# Substitutions in a nanobody against ribosomal protein bS6

The target is small ribosomal subunit protein bS6 from a SAR202 cluster bacterium: MPREREYELLMVLSPALDEAGSSKAVENVHKLISDRGGNLTAQEDWGLKRLAYPLRDFREGNYHLARFTIEVGQLRDLEASLRLREEVLRHLLTRVEA

The starting binder is a nanobody (VHH) of 118 residues: QVQLVEYGGGSVQAGGYLRLSCVASGSTSRIKVTGWYRQAPGKERELVASIILDVLILYADSVKGRFTISRDNAKNTVYLQMNSLKPEDTAVYYCAAGLRLSLNFRYWGQGTQVTVSS

Computed backbone of the complex, before any changes:
Amino acid sequence: MPREREYELLMVLSPALDEAGSSKAVENVHKLISDRGGNLTAQEDWGLKRLAYPLRDFREGNYHLARFTIEVGQLRDLEASLRLREEVLRHLLTRVEA
Amino acid sequence: QVQLVEYGGGSVQAGGYLRLSCVASGSTSRIKVTGWYRQAPGKERELVASIILDVLILYADSVKGRFTISRDNAKNTVYLQMNSLKPEDTAVYYCAAGLRLSLNFRYWGQGTQVTVSS
Repeated sequence: MPREREYELLMVLSPALDEAGSSKAVENVHKLISDRGGNLTAQEDWGLKRLAYPLRDFREGNYHLARFTIEVGQLRDLEASLRLREEVLRHLLTRVEA
Repeated sequence: QVQLVEYGGGSVQAGGYLRLSCVASGSTSRIKVTGWYRQAPGKERELVASIILDVLILYADSVKGRFTISRDNAKNTVYLQMNSLKPEDTAVYYCAAGLRLSLNFRYWGQGTQVTVSS
């Protein structure tokens, strides 16, 4: 049986989004996770932060952390879907080690 | 296991500068977040600066423009360059590290005293 594991996803969202747009972007990402059988276990909003260096000419971004469980075989599809989202300037995905 | 040791604390006059070092040892390749916290007498510990996977740098508003955090991966060392020091920067400064993408760190150094006199 495929094993579920816990992951952390840090997202840098476009600062061009207003508060409603950012909430929608987060909801869309949560849906990508749930569509693949994943379950959100925690989330943190870190807010607007300046970047160490520009991403797509932005000097800041809105940071959102999601923790979730998902089957390891679904990760490639999830990351591919995240790369297609224009509102996600960058994502960092790591596994939570026991 | 990760062990953290701070260096570079001391006493300086207001307007001065110090550079703190935090040397990490042990399972350092697993560190995802490092940062500096400080705690003044009678106050809560507060985040000063953090580096996340060498991508995101965060600063407390009170130190932005004056302090710079940086990392030397070859030496497993994180630095805090503190310029334009003020008496209110007086605190014990702690290096911290975590193995998760979170601002809740698991590993802490013992701290180094920074004292800024008028």

The site lies mostly on the target's strands. It offers hydrophobic and aromatic side chains, including Leu10, Trp46, Tyr63, Leu65 and Leu92, alongside charged ones such as Glu8, Glu44, Arg50 and Arg90. Numbering is sequential along each chain and follows no antibody scheme.

Every structure and every effect on binding here is computed, not measured. Each round applies substitutions to the incumbent, the best design so far.

## Round 1: L53D and L101F

What happens when two binder leucines become an aspartate in CDR2 and a phenylalanine in CDR3?

Prediction: Predicted binding is essentially unchanged, and the starting design remains the incumbent. Phe101 keeps the leucine's contacts and also reaches target Leu10, Leu92 and Leu93, while Asp53 still rests on target Leu92. Binder Val55 and Ser102 gain hydrogen bonds, but binder Lys32 loses its own and Leu103 leaves target Trp46. The gains and losses may cancel.

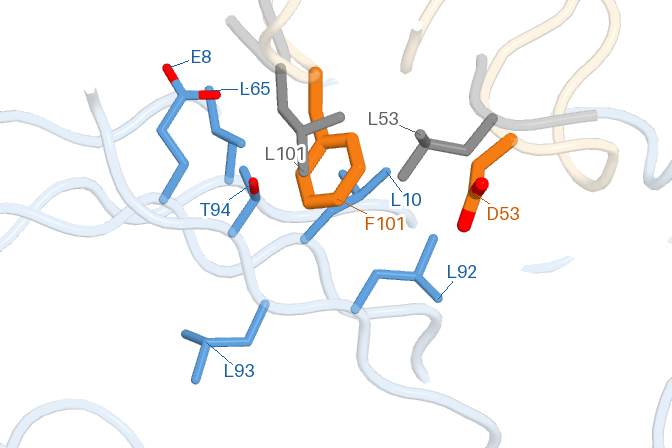
L101F and L53D near target Glu8, Leu10 and Leu92, with old side chains in gray, new ones in orange and target residues in blue. Each close-up shows one of several predicted models, with close polar atoms joined by dashes; only those that persist from model to model count as bonds in the text.

## Round 2: R30S and S102N

How does the binder fare with serine replacing a CDR1 arginine and asparagine replacing a CDR3 serine?

Prediction: It is predicted to bind more weakly, so neither substitution is kept. Binder Arg30 only grazes target Glu97, as Ser102 does target Glu44, Trp46 and Arg67. The variant cannot be placed reliably on the target, and neither change can be singled out.

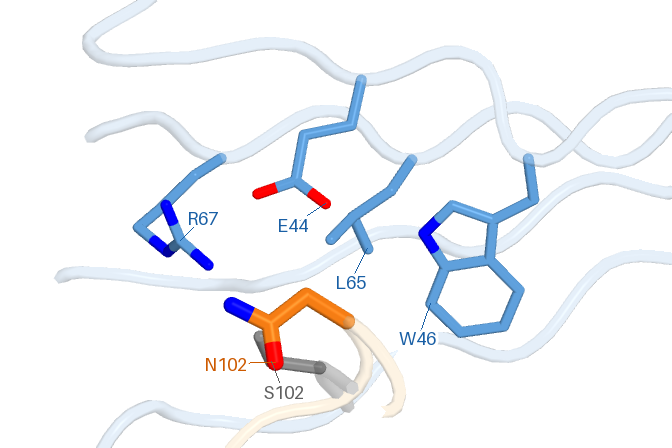
S102N beside target Glu44, Trp46, Leu65 and Arg67.

## Round 3: L56I and L101Q

What follows from swapping a CDR2 leucine for its isomer and a CDR3 leucine for glutamine?

Prediction: Predicted binding is reduced, and the incumbent stands. Binder Leu56 lies against target Trp46 and Tyr63, and Leu101 against target Glu8, Leu65 and Thr94. The variant has no dependable pose. A polar amide may suit the surroundings of Leu101 poorly, though L56I could also contribute.

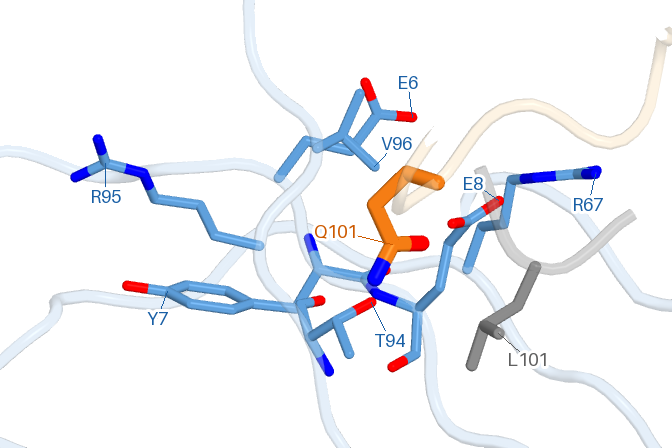
L101Q laid onto the earlier design's pose, near target Glu8, Arg67 and Thr94.

## Round 4: V55I and L56G

What if one CDR2 side chain grows while its neighbour disappears?

Prediction: The variant is about level by the score and is not adopted. Gly56 gives up the leucine's contacts with target Trp46 and Tyr63. Ile55, where valine scarcely meets the target, settles against target Leu10, Val12, Arg90, His91 and Leu92, which plausibly compensates.

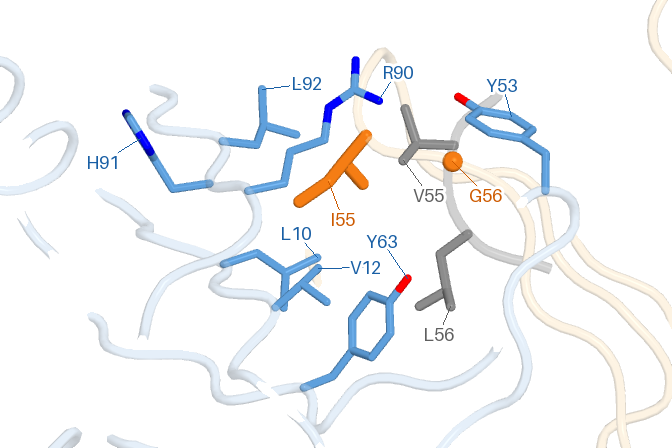
V55I and L56G with target Leu10, Val12, Tyr63, Arg90 and Leu92.

## Round 5: S102I

How does isoleucine compare with serine in CDR3?

Prediction: Predicted binding is weaker, so serine stays. Binder Ser102 sits lightly by target Glu44, Trp46 and Arg67, whereas the variant finds no convincing placement. A branched, nonpolar side chain may fit badly beside those charged groups.

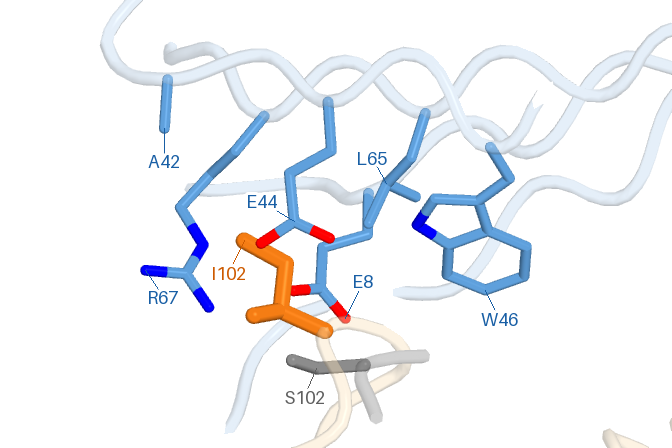
S102I near target Glu44, Trp46 and Arg67.

## Round 6: D54M and L103V

What comes of replacing a CDR2 aspartate with methionine and shortening a CDR3 leucine?

Prediction: Predicted binding is about the same, and the pair is set aside. Binder position 54 has no lasting contact either way. Val103 keeps the leucine's contact with target Trp46 and adds a backbone hydrogen bond to target Glu44. This and a few gains elsewhere bring no clear benefit.

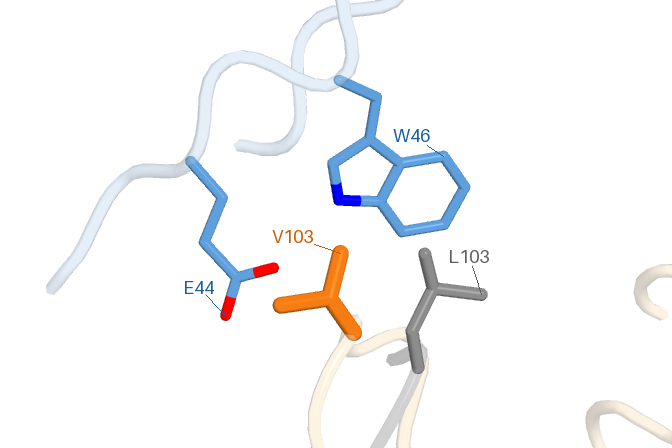
L103V with target Glu44 and Trp46.

## Round 7: L58I and R100Y

What is the effect of isoleucine for leucine in CDR2, together with tyrosine for arginine in CDR3?

Prediction: The variant is predicted to bind more tightly and becomes the incumbent. Binder Arg100 forms a salt bridge with target Glu6 but lies near the like charge of target Arg67. Tyr100 instead lies against target Glu8 and Val96. Ile58 keeps contact with target Lys49 and adds Tyr63. Relief of repulsion and added packing may both help, but their shares are unknown.

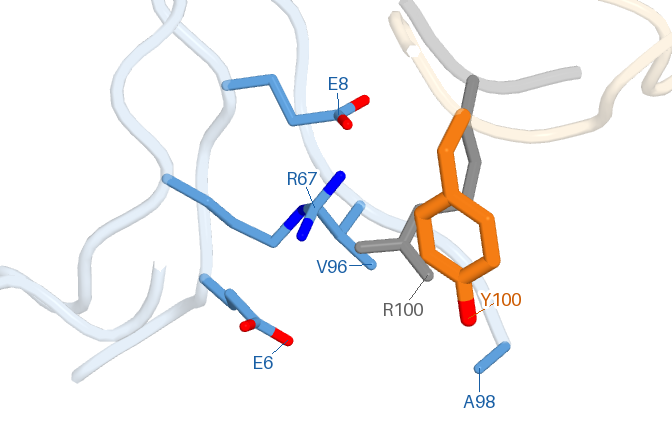
R100Y among target Glu6, Glu8, Arg67 and Val96.

## Round 8: S102R

What does a long, positive side chain do in place of this CDR3 serine?

Prediction: Predicted binding hardly moves, and serine is retained. In the incumbent, Ser102 hydrogen-bonds to target Glu44. Arg102 forms a salt bridge there and touches target Leu65, but binder Lys32 and Tyr100 lose contacts with target Glu8. Arginine may be tolerated, unlike isoleucine, because it is slender near the backbone and can pair with the acid.

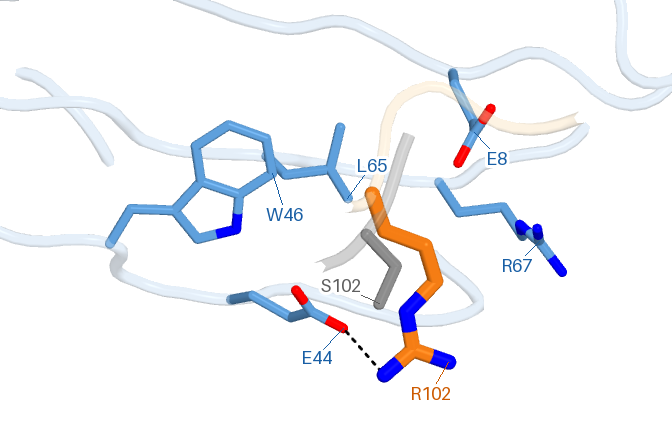
S102R beside target Glu8, Glu44 and Leu65.

## Round 9: K32A and L53R

What if CDR1 loses a positive charge and CDR2 gains one?

Prediction: Predicted binding is far weaker, and both substitutions are dropped. Alanine cannot replace Lys32's salt bridge to target Glu8, its contact with target Thr94 or its hydrogen bond to the backbone of target Arg95. Arginine puts a charge where Leu53 covers target Leu92 and Thr94. No reliable pose emerges, and either change could be responsible.

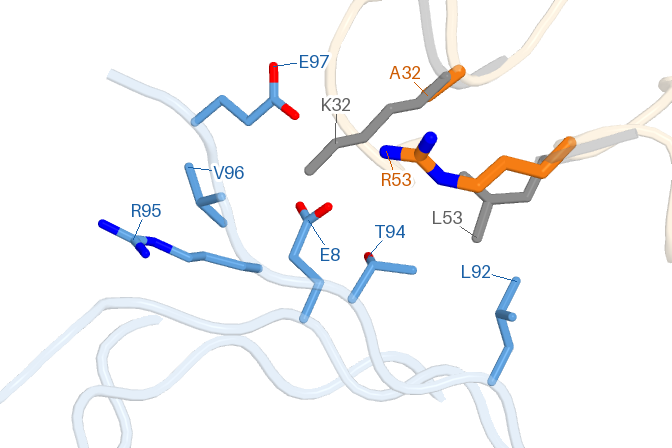
K32A and L53R near target Glu8, Leu92, Thr94 and Arg95.

## Round 10: I52Y and L103N

How do an aromatic ring in CDR2 and an amide in CDR3 compare with the aliphatic residues they replace?

Prediction: They roughly tie by the score, leaving the incumbent in place. Tyr52 meets target Leu10 and Trp46 as isoleucine does, and Asn103 still touches target Trp46. Preserving these contacts may explain the tolerance, although others come and go elsewhere.

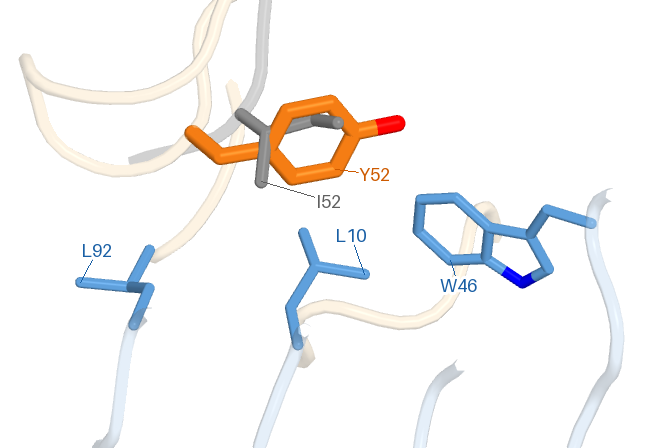
I52Y with target Leu10, Trp46 and Leu92.

## Round 11: L56H and Y59S

What results from putting histidine and serine into CDR2?

Prediction: Predicted binding is improved, and both are carried forward. In the outgoing incumbent, Leu56 leans on target Arg90 and Leu92. His56 touches target Leu92 and Tyr63 and hydrogen-bonds to target Tyr63 and Arg90. Ser59 makes a backbone-to-backbone hydrogen bond with target Arg50, which Tyr59 only brushes. Histidine appears to suit this partly polar patch, but the gain belongs to the pair.

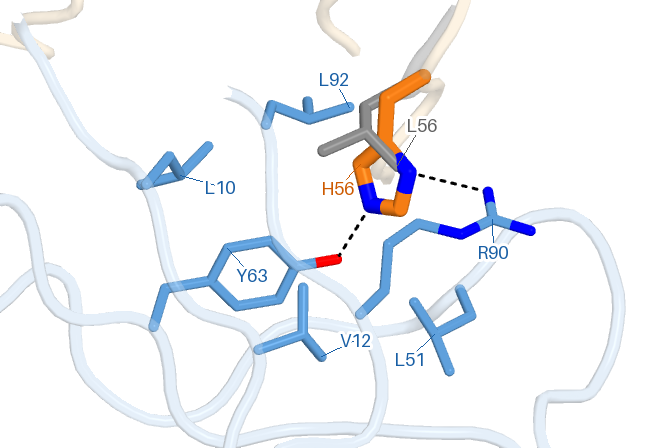
L56H among target Tyr63, Arg90 and Leu92.

## Round 12: L101Y

What happens when this CDR3 leucine alone becomes tyrosine?

Prediction: The variant is predicted to bind much more weakly and is discarded. Tyr101 keeps the backbone hydrogen bond to target Glu8 but trades packing against target Glu8 and Leu65 for Leu10, Leu92 and Leu93. The pose shifts. CDR2 gains backbone hydrogen bonds, but binder Lys32 loses its bonds to target Glu8 and Arg95. Since phenylalanine is tolerated in round 1, the hydroxyl may be the difficulty, though the backgrounds differ.

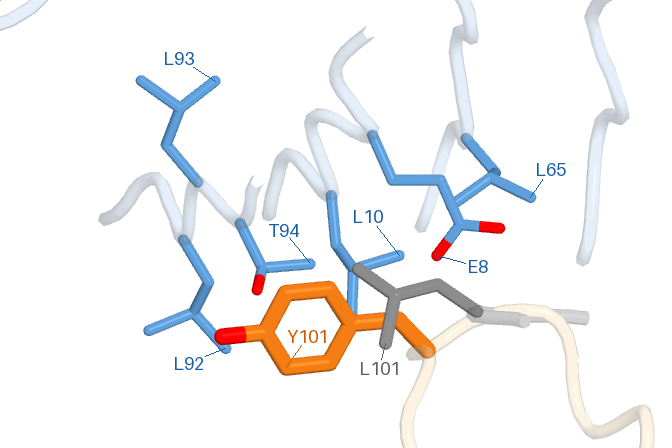
L101Y with target Glu8, Leu10, Leu65 and Leu92.

## Round 13: L101H and S102T

How does CDR3 respond to histidine and threonine side by side?

Prediction: Predicted binding is sharply reduced, and the incumbent holds. The change affects both Leu101's packing against target Glu8, Leu65 and Thr94 and Ser102's hydrogen bond to target Glu44, and it leaves no trustworthy pose. Polarity at binder position 101 and branching at 102 are both plausible causes, given earlier rounds.

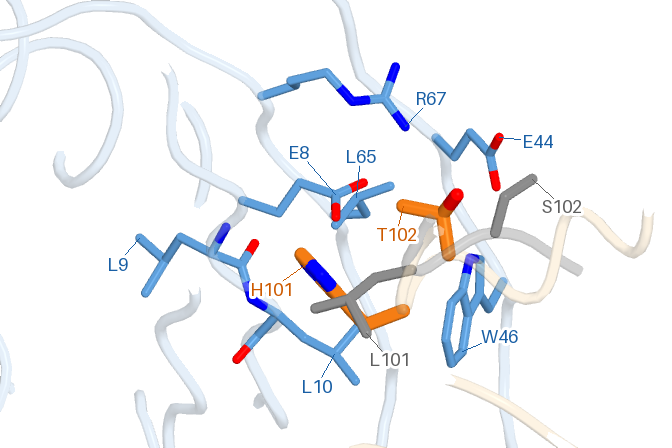
L101H and S102T laid onto the earlier design's pose, near target Glu8, Glu44 and Leu65.

## Round 14: R106D

What does reversing a charge in CDR3 do?

Prediction: Predicted binding is stronger, making this the incumbent. Neither Arg106 nor Asp106 of the binder contacts the target consistently, so the contacts do not explain the gain.

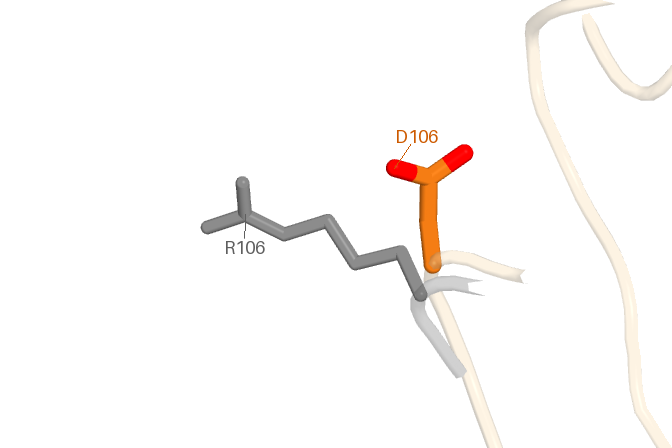
R106D, with no target residue close enough to draw.

## Round 15: T34M

What if a CDR1 threonine becomes the longer methionine?

Prediction: Predicted binding is effectively unchanged, and threonine stays. Neither side chain has a stable contact with the target, which fits the lack of effect.

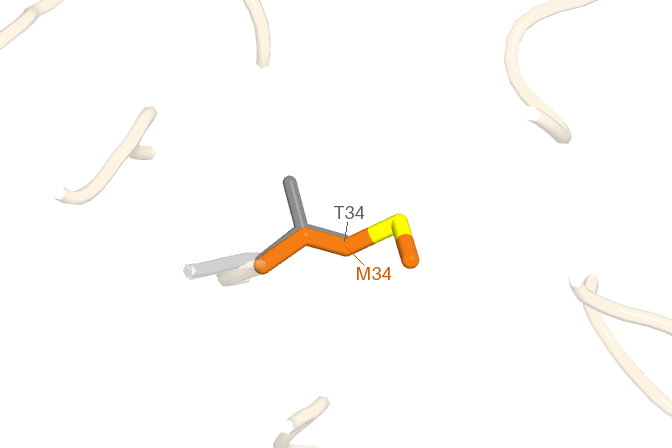
T34M, with no target residue within drawing range.

## Round 16: T28V and T34M

What happens when both of these CDR1 threonines become nonpolar?

Prediction: The variant is comparable by the score and is not taken up. Both binder positions lack persistent target contacts, before and after.

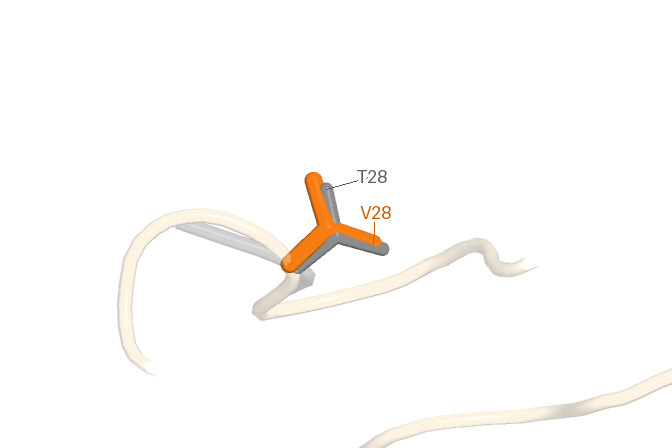
T28V, with no target residue near enough to show.

## Round 17: I52G

What follows from removing this CDR2 side chain?

Prediction: The variant is far inferior by the score, so isoleucine remains. Binder Ile52 sits against target Leu10 and Trp46, and with glycine the binder has no credible placement. Since tyrosine is tolerated in round 10, bulk over this patch seems to matter, though glycine may also loosen the backbone.

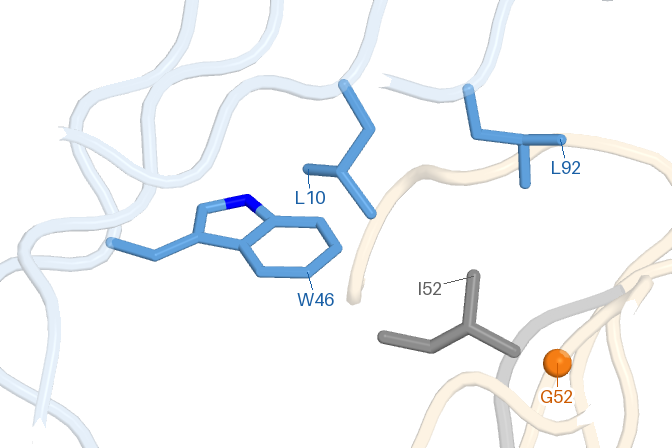
I52G beside target Leu10, Trp46 and Leu92.

## Round 18: T28V

What does this CDR1 valine do on its own?

Prediction: Predicted binding stays much as it is, and the incumbent is kept. A methyl replaces a hydroxyl at a binder position that does not steadily engage the target in either form.

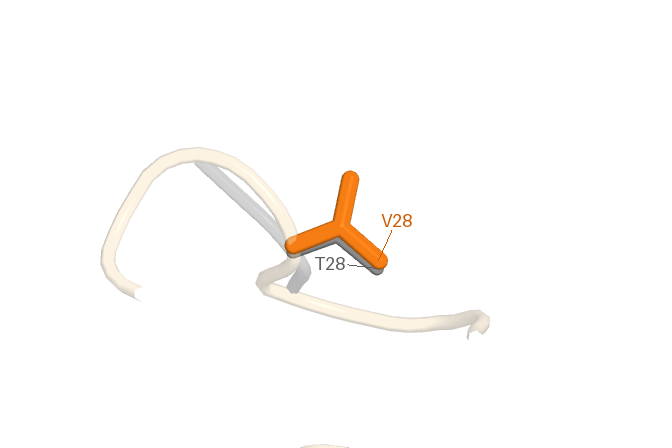
T28V, with no target residue close enough to appear.

## The resulting design

The overall best is the incumbent from round 14: QVQLVEYGGGSVQAGGYLRLSCVASGSTSRIKVTGWYRQAPGKERELVASIILDVHIISADSVKGRFTISRDNAKNTVYLQMNSLKPEDTAVYYCAAGLYLSLNFDYWGQGTQVTVSS

It carries L56H, L58I, Y59S, R100Y and R106D. It is far superior to the starting design by the score, although its modelled interface is only moderately confident.

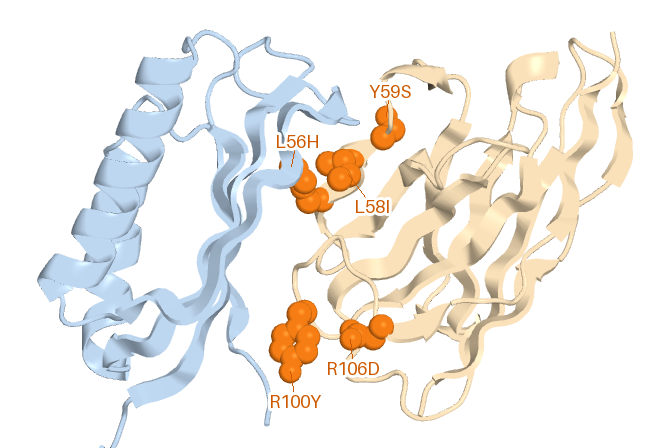
The whole final complex, with the target in pale blue, the binder in pale orange and side chains that differ from the start as orange spheres.

## What this target wants from a binder

The predictions favor nonpolar cover for the target's strands: a bulky residue at binder position 52 over target Leu10 and Trp46, and leucine at 101 against target Glu8, Leu65 and Thr94. Binder Leu53 and Leu103 add packing but appear more replaceable. Binder Ile58 and Tyr100 are favored as a pair, as are His56 and Ser59.

They also favor matched polar partners. Binder Lys32 pairs with target Glu8, His56 with target Tyr63 and Arg90, Ser102 with target Glu44, and framework Asp61 with target Arg50. The backbones of binder Ile57 and Ser59 bond to those of target Ala52 and Arg50. Aspartate is preferred to arginine at binder position 106 for no evident contact reason.

In the binder, the predictions argue against glycine at 52, tyrosine at 101 and isoleucine at 102. Less certainly, because they are tested only in pairs, they disfavor other polar residues at 101, other side chains that branch near the backbone at 102, and losing Lys32 while placing arginine at 53.